# A Nanobody Against a VOC Family Protein

The target is a VOC family protein from Euryarchaeota, and the binder is a nanobody.

Target sequence: MSAIVHFEIFCEQEERASKFYAELFGWKIERIPGTKYWNINTQEGAAGGLTHRFNPIQKIINYFGVPSVSKACSRVEELGGRVLVPRMAVAGAGYYALCKDSEGNIFGLWEEDPEAWHQALL

Starting nanobody sequence: QVQLQESGGGLVQAGGSLRLSCAASRSDLDIIVMNWYRQPPGMQRELVATIFINGDAYYADSVKGRFTISRDRARNTVYLQMNSLKPEDTGVYYCNANTGFSLGGLGKSYWGQGTQVTVSS

Co-folded model of the target and the binder:
């Protein structure tokens, strides 16, 4: 059963957006030291991230957990979607891909795998 | 580390065409999105076009149908074909490369120095 396992909120001003969501929902939003990425702790459900929008098509991106990113990507293409960024490793955590659904919405796929290691794209 | 070099800018009359090129000096295997931005005189930088590693492209409404972004993977080069140019297309055009659309961390963003495009009426 696939569920949202992560989400990302892109924003123009990170501190302004952090304050908005913290005040609205009581989320704990903390900057990862040495980066411009904020972790969002929602207390329940999926955790998220918050970072700067450098491309206007970046709004909110949901990541759906799947057993296999590779198989899900093939299925995305069969169903009329597009695989924008193929399977990529996040070392020690898993694999992801970025896709476009039949409606043009961008979403992510996530496969948890503690044995994942970084592989360079060619 | 990626170094980006733009070329192909210049002065052109309205209705003319230009082709911008952006060559990556190194082939970093983590680049997944390439963009063209422009900065019109006295205005903020704005997205013109995006190309994903799979080849799919997106365009700002103001240039859709007139501009085409493409890439030559063998030469690590991204192009912007600009047709039917208008005076409002005048600005400095920047190439931008990104190693992430982000998940659990920051992608690195690399910028070129820009190339001037001037469209006279």
């Amino acid at each position: 059963m696939s569920a949202i396992v992560h989400f990302e909120i892109f924003c123009e001003q990170e501190e302004r957006a952090s304050k908005f969501y913290a005040e609205l929902f009581g989320w704990k939003i903390e900057r990862i030291p040495g980066t411009k990425y904020w972790n969002i702790n929602t207390q329940e459900g999926a955790a998220g991230g918050l970072t700067h929008r450098f491309n206007p098509i970046q709004k909110i991106i949901n990541y759906f957990g799947v057993p296999s990113v590779s198989k899900a990507c093939s299925r995305v293409e069969e169903l009329g979607g597009r695989v924008l960024v193929p399977r990529m490793a996040v070392a020690g955590a898993g694999y992801y891909a970025l896709c476009k659904d039949s409606e043009g919405n961008i979403f992510g796929l996530w496969e948890e795998d503690p044995e994942a290691w970084h592989q360079a794209l060619l | 580390q990626v170094q980006l070099q733009e070329s192909g800018g210049g002065l052109v009359q309205a209705g003319g065409s230009l082709r911008l090129s952006c060559a990556a000096s190194r082939s970093d295997l983590d680049i997944i999105v390439m963009n063209w931005y422009r900065q019109p005189p006295g205005m903020q930088r704005e997205l013109v076009a995006t190309i994903f590693i799979n080849g799919d492209a997106y365009y700002a409404d103001s240039v859709k149908g007139r501009f085409t972004i493409s890439r030559d993977r063998a030469r690590n080069t991204v192009y912007l074909q600009m047709n039917s140019l208008k005076p409002e297309d005048t600005g400095v055009y920047y190439c931008n490369a990104n190693t992430g659309f982000s998940l659990g961390g920051l992608g690195k963003s690399y910028w070129g120095q820009g190339t001037q495009v001037t469209v006279s009426s």

All structures and outcomes described here are computed predictions, not laboratory measurements; residues are numbered sequentially along each chain.

## Phe52Leu with Ser102Tyr

The first variant pairs Phe52Leu in CDR2 with Ser102Tyr in CDR3. It is strongly disfavored by the calculation, and the baseline stays as it is. In the baseline, binder Phe52 rests against target Ile57 and Leu84, while Ser102 hydrogen-bonds to target Glu8. The model finds no reliable placement for the variant, so its new contacts cannot be read. Leucine gives up an aromatic ring and tyrosine adds bulk; either could be at fault, and the pair does not separate them.

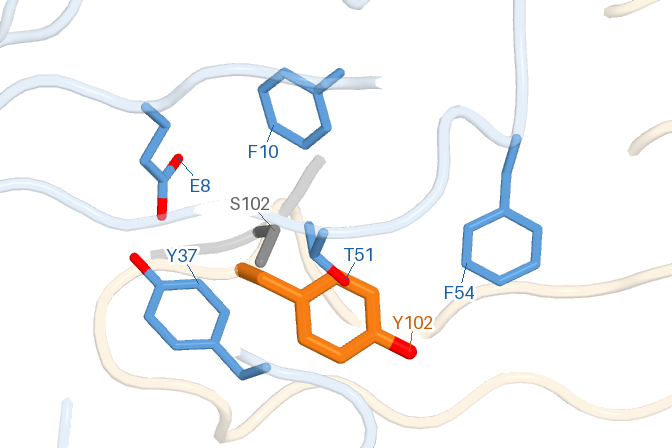
Close-up of Ser102Tyr with target residues Glu8, Phe10, Tyr37, Thr51 and Phe54; the old side chain is gray, the new one orange and the target blue. These views use one predicted model apiece and draw its polar contacts as dashes; a bond that most other predictions lack is treated as absent in the text.

## Asp56Gln with Gly105Ala

Here Asp56Gln in CDR2 is joined by Gly105Ala in CDR3. The variant is far less likely to bind, by the model, and is not carried forward. Binder Asp56 forms salt bridges with target Arg82 and Lys100 and also lies against Leu84. Gly105 only grazes target Tyr37. The variant has no dependable pose, but glutamine is uncharged and cannot form those salt bridges, which probably contributes to the loss. The share due to Gly105Ala remains unknown.

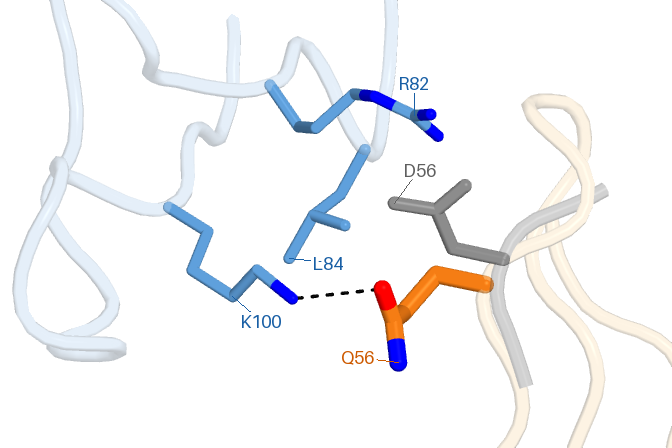
Close-up of Asp56Gln with target residues Arg82, Leu84 and Lys100.

## Leu103Lys

This edit puts a charged side chain at a CDR3 position. Predicted affinity is essentially unchanged, so the baseline is kept. Binder Leu103 sits among target Tyr63, Tyr96 and Trp110, and its backbone hydrogen-bonds to Glu8. Lys103 leaves these partners and contacts His6 instead. The whole pose shifts: Asp30 reaches Leu121 and Val33 reaches Phe54, but Asp56 loses its salt bridge with Lys100. The new contacts may offset the lost ones.

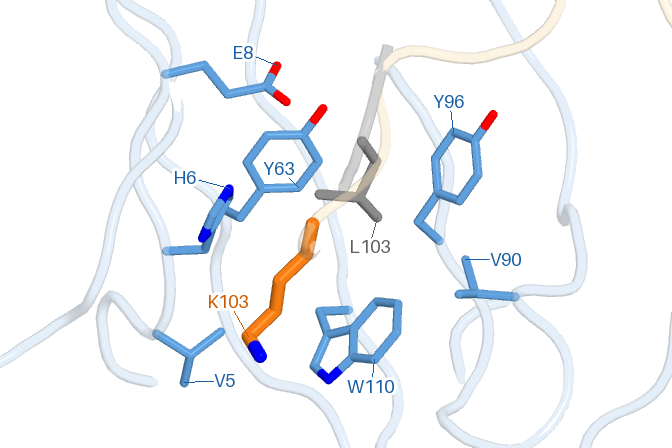
Close-up of Leu103Lys with target residues Val5, His6, Glu8, Tyr63, Val90, Tyr96 and Trp110.

## Ile53Tyr

A single CDR2 edit replaces an aliphatic side chain with an aromatic one. The variant is a better predicted binder, and Tyr53 enters the baseline. Ile53 touches target Pro86 and Leu121, and Tyr53 keeps both while a backbone-to-backbone hydrogen bond with Leu84 appears. The larger aromatic surface plausibly suits this nonpolar pair, though the contacts alone do not prove it.

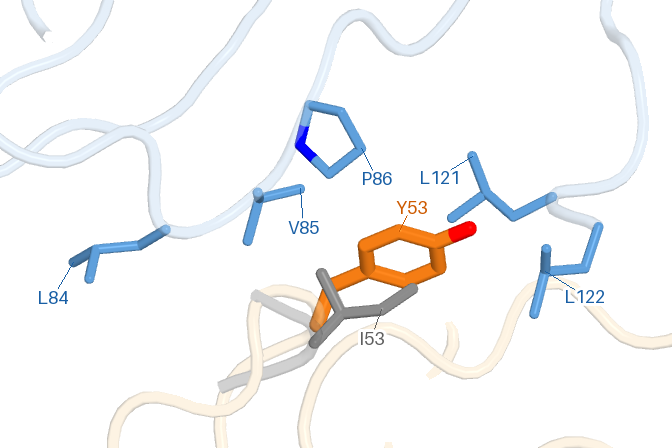
Close-up of Ile53Tyr with target residues Leu84, Val85, Pro86, Leu121 and Leu122.

## Leu103Tyr

The CDR3 position 103 now receives an aromatic residue with a hydroxyl group. The calculation sees no real difference, and leucine stays in the baseline. Leu103 contacts target His6, Tyr63, Tyr96 and Trp110. Tyr103 keeps His6, Trp110 and the backbone hydrogen bond to Glu8, but gives up Tyr63 and Tyr96. Tyrosine's larger ring may make up for the narrower set of partners.

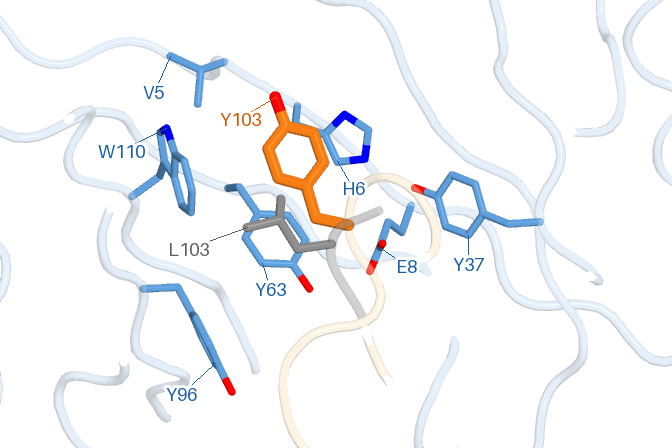
Close-up of Leu103Tyr with target residues Val5, His6, Glu8, Tyr37, Tyr63, Tyr96 and Trp110.

## Leu103Tyr with Gly104Arg

Tyrosine at 103 is combined with arginine at the neighboring CDR3 position. Predicted affinity again stays level, and neither edit is adopted. Tyr103 holds His6 and the backbone hydrogen bond to Glu8. Gly104's backbone hydrogen bond to target Tyr37 disappears, and Arg104 makes only slight contact with target Ile32 and Tyr37. Elsewhere, Tyr53 gains Val85 and Met88, while binder Ile32 loses Met88 and Thr50 loses its hydrogen bond to Asn55. Gains and losses appear to balance.

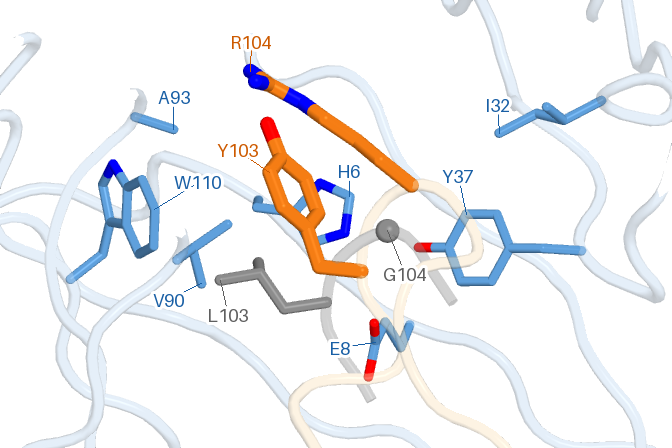
Close-up of Leu103Tyr and Gly104Arg with target residues His6, Glu8, Ile32, Tyr37, Val90, Ala93 and Trp110.

## Asp56Asn

This edit removes the charge at CDR2 position 56 while nearly preserving the side chain's size. The variant is strongly disfavored by the calculation, and the baseline keeps aspartate. Asp56 has a salt bridge with target Arg82 and contact with Leu84; the asparagine variant yields no trustworthy pose. Because this is a lone edit of similar size, the missing negative charge is the likeliest reason.

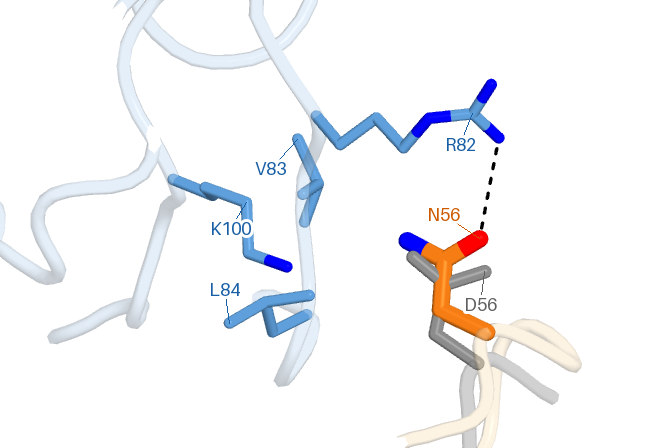
Close-up of Asp56Asn with target residues Arg82, Val83, Leu84 and Lys100.

## Asp56Gly with Gly105Ala

Glycine strips away the side chain at 56, alongside Gly105Ala in CDR3. The variant is a poorer predicted binder, and the baseline is unchanged. Gly56 has only a trace of contact with target Arg82 and Leu84, and the salt bridge is gone. Ala105 has no lasting contact, and neighboring Gly104 loses its backbone hydrogen bond to target Tyr37. New hydrogen bonds from Asn35 to Asn55 and from Tyr58 to the backbone of target Gly104 do not rescue the prediction. Loss of charge again fits, although the edits are not separated.

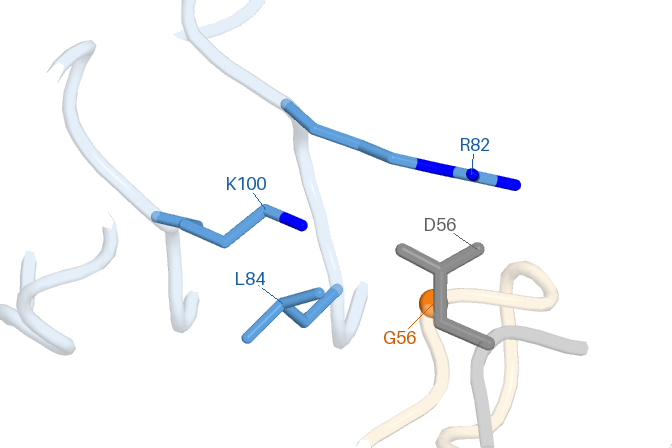
Close-up of Asp56Gly with target residues Arg82, Leu84 and Lys100.

## Gly104Arg

Arginine at CDR3 position 104 now appears alone. The model rates the variant about equal to the baseline, which retains glycine. Gly104's backbone hydrogen bond to target Tyr37 is lost, and Arg104 lies only loosely near Ile32, Val90 and Ala93. Meanwhile Phe101 gains contact and a backbone hydrogen bond with Tyr96, as Leu103 leaves that residue. A long, charged side chain seems tolerated here, without a firm partner of its own.

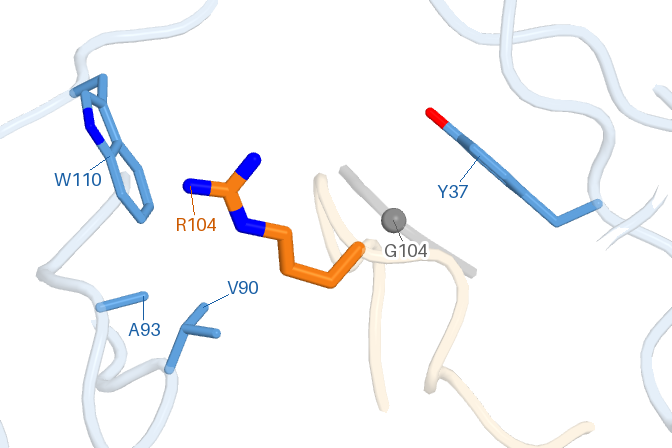
Close-up of Gly104Arg with target residues Tyr37, Val90, Ala93 and Trp110.

## Ile32Met

In CDR1, a branched side chain gives way to a longer, flexible one. The variant is less likely to bind, by the model, and isoleucine remains. Binder Ile32 touches target Val85 and Met88; Met32 holds no steady contact. The pose shifts, bringing binder Ile31 to Pro86 and Met88 but costing Asn54 its hydrogen bonds to Val83 and Leu84. Methionine is also nonpolar, so its different shape, rather than polarity, may be what disturbs the fit.

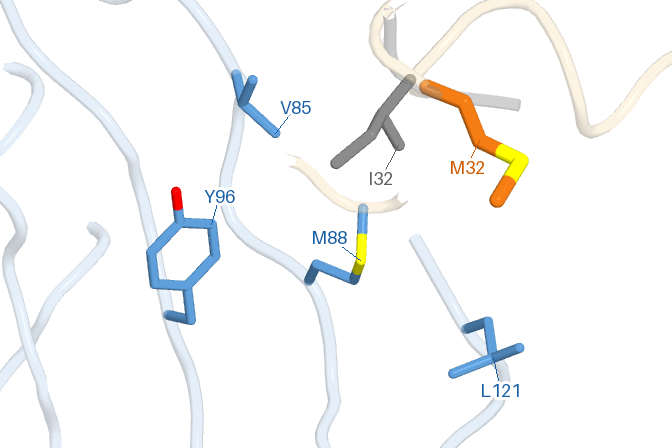
Close-up of Ile32Met with target residues Val85, Met88, Tyr96 and Leu121.

## Ile32Val with Leu103Phe

A slightly smaller CDR1 residue is paired with an aromatic one in CDR3. Predicted affinity is higher, and both edits join the baseline. Val32 keeps the contacts with target Val85 and Met88. Phe103 retains His6, Tyr63, Tyr96 and Trp110 and adds Glu8 and Val90, although the backbone hydrogen bond to Glu8 is no longer seen. Phenylalanine's broad nonpolar ring plausibly suits this largely aromatic surface, but the pair leaves its separate effect unproven.

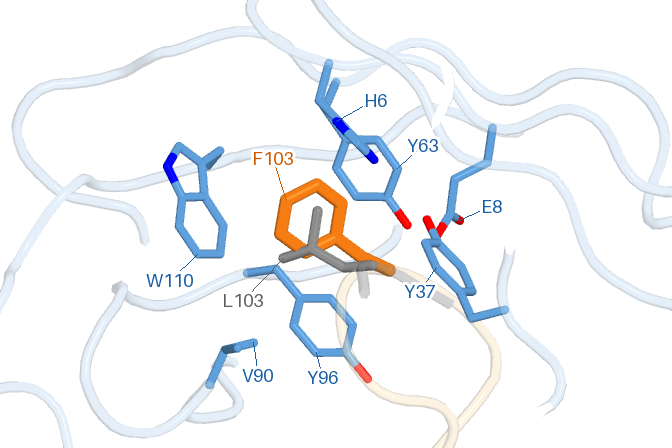
Close-up of Leu103Phe with target residues His6, Glu8, Tyr37, Tyr63, Val90, Tyr96 and Trp110.

## Ser102Arg with Leu106Tyr

Two larger side chains enter CDR3 together. The variant is disfavored by the calculation, and neither is kept. Ser102 touches target Phe10 and has a backbone hydrogen bond to Tyr96; Arg102 turns to Tyr37 and Thr51 instead. Tyr106 gains contact with Val90, where Leu106 had no steady partner, but Phe103 loses Val90 and Tyr96. The added bulk may unsettle Phe103, though which edit is responsible is unclear.

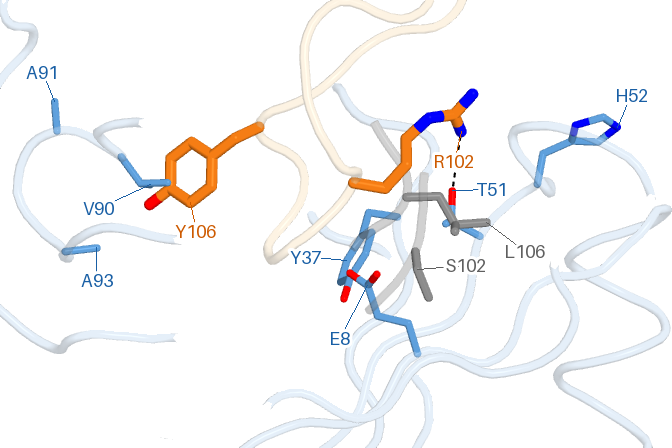
Close-up of Ser102Arg and Leu106Tyr, with the old binder laid onto the new pose, and target residues Glu8, Tyr37, Thr51, His52, Val90, Ala91 and Ala93.

## Gly104Arg with Leu106Arg

Two arginines are placed in CDR3. This is a better predicted binder, and both edits are carried forward. Arg104 contacts target His6 and keeps the backbone hydrogen bond to Glu8 that Gly104 makes in this baseline. Arg106 reaches Val90, a partner Leu106 lacks. The longer side chains may simply extend the contact surface; the result belongs to the pair, not to either arginine.

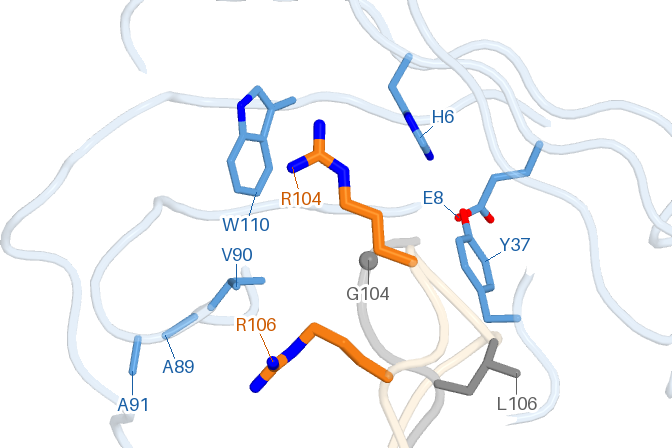
Close-up of Gly104Arg and Leu106Arg with target residues His6, Glu8, Tyr37, Ala89, Val90, Ala91 and Trp110.

## Ser102Pro

Proline replaces serine at CDR3 position 102. The variant is a poorer predicted binder, so serine stays. Ser102 touches target Phe10, whereas Pro102 contacts Thr51 and Phe54. Phe101 exchanges Ile57 for Phe10, and Val32 loses Met88. Arg104 even gains a backbone hydrogen bond to target Tyr37, so the contacts do not clearly explain the decline.

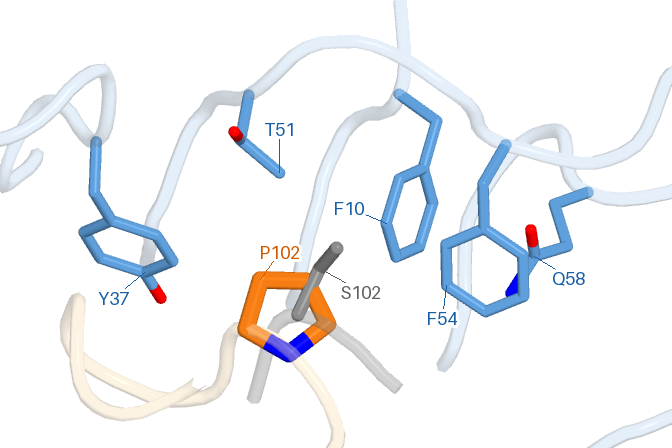
Close-up of Ser102Pro with target residues Phe10, Tyr37, Thr51, Phe54 and Gln58.

## Ile31Arg, Met34Arg, Ser102Pro and Phe103Tyr

Two CDR1 edits, Ile31Arg and Met34Arg, accompany Ser102Pro and Phe103Tyr in CDR3. The combination is favored by the calculation, and all four edits enter the baseline. Arg31 touches target Pro86 and Met88 and hydrogen-bonds to the backbone of Arg87, where Ile31 had no steady contact. Arg34 has none. Pro102 now meets Glu8, Phe10, Tyr37 and Thr51, while Tyr103 contacts His6 and regains a backbone hydrogen bond to Glu8. The pose shifts, bringing Asp28 and Leu29 to Leu121 but taking Val32 away from Val85 and Met88. Arginine's polar reach at 31 may help, but no single edit can be credited.

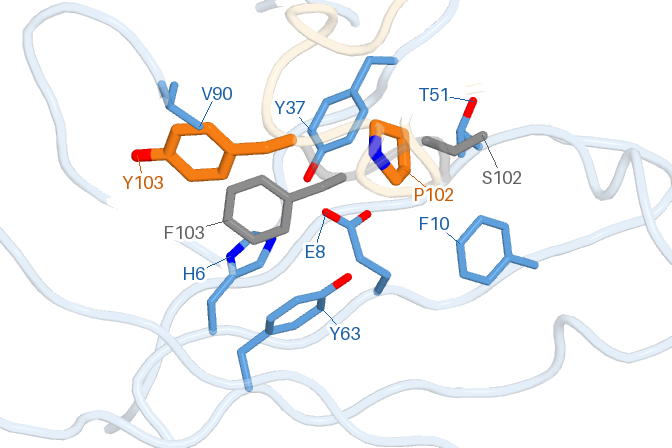
Close-up of Phe103Tyr and Ser102Pro with target residues His6, Glu8, Phe10, Tyr37, Thr51, Tyr63 and Val90.

## Asp28Ser, Arg31Glu, Asp56Gln and Tyr110Leu

This variant changes CDR1 at 28 and 31, CDR2 at 56 and CDR3 at 110. It is far less likely to bind, by the model, and the baseline stands. Ser28 loses target Leu121, and Leu110 loses it too. Glu31 keeps Pro86 but not Met88 or the hydrogen bond to Arg87's backbone. Gln56 still touches Leu84 without the salt bridges to Arg82 and Lys100. Loss of Asp56's charge is a likely contributor, but four simultaneous edits prevent a clean assignment.

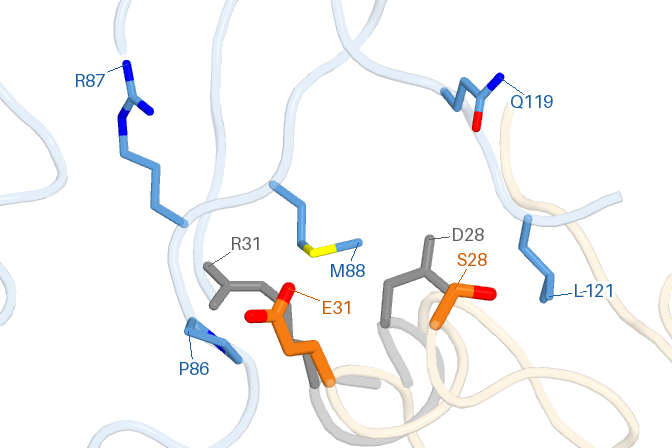
Close-up of Arg31Glu and Asp28Ser with target residues Pro86, Arg87, Met88, Gln119 and Leu121.

## The Final Design

The best predicted binder is the baseline carrying Ile31Arg, Ile32Val, Met34Arg, Ile53Tyr, Ser102Pro, Leu103Tyr, Gly104Arg and Leu106Arg. The calculation favors it strongly over the starting nanobody.

Final nanobody sequence: QVQLQESGGGLVQAGGSLRLSCAASRSDLDRVVRNWYRQPPGMQRELVATIFYNGDAYYADSVKGRFTISRDRARNTVYLQMNSLKPEDTGVYYCNANTGFPYRGRGKSYWGQGTQVTVSS

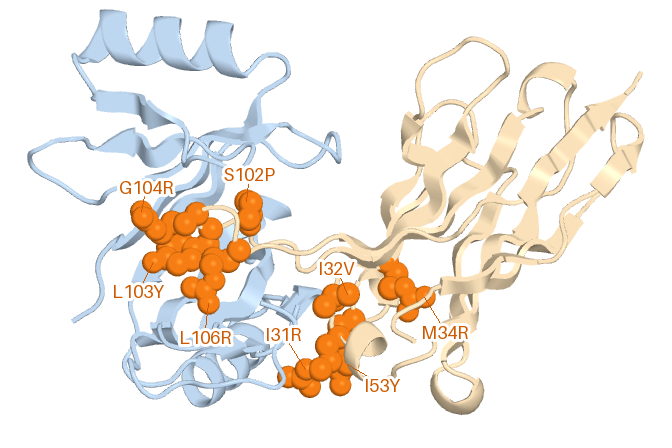
The whole final complex, with the target in pale blue, the nanobody in pale orange and the side chains that differ from the start as orange spheres.

## What This Target Wants from a Binder

The clearest prediction concerns CDR2. Position 56 needs a negative charge facing target Arg82 and Lys100: every replacement tried is disfavored, including asparagine alone. Tyrosine at 53 is favored beside Pro86, and Phe52 is worth keeping against Ile57 and Leu84, though its only replacement came with another edit.

In CDR3, the predictions favor an aromatic residue against the surface formed by Tyr63, Val90, Tyr96 and Trp110. Phe101 fills that role in the final pose, while Tyr103 sits by His6. Position 103 is tolerant, since lysine and tyrosine each match leucine. Proline at 102 depends on context: it is disfavored alone but present in a favored combination. Arginine at 104 is neutral alone and favored together with Arg106.

In CDR1, arginine at 31 can reach the backbone of Arg87, though its benefit is not isolated. Position 32 accepts valine in a favored pair, whereas methionine is disfavored. Above all, the predictions advise against neutralizing Asp56, and against crediting one residue for what a combination achieves.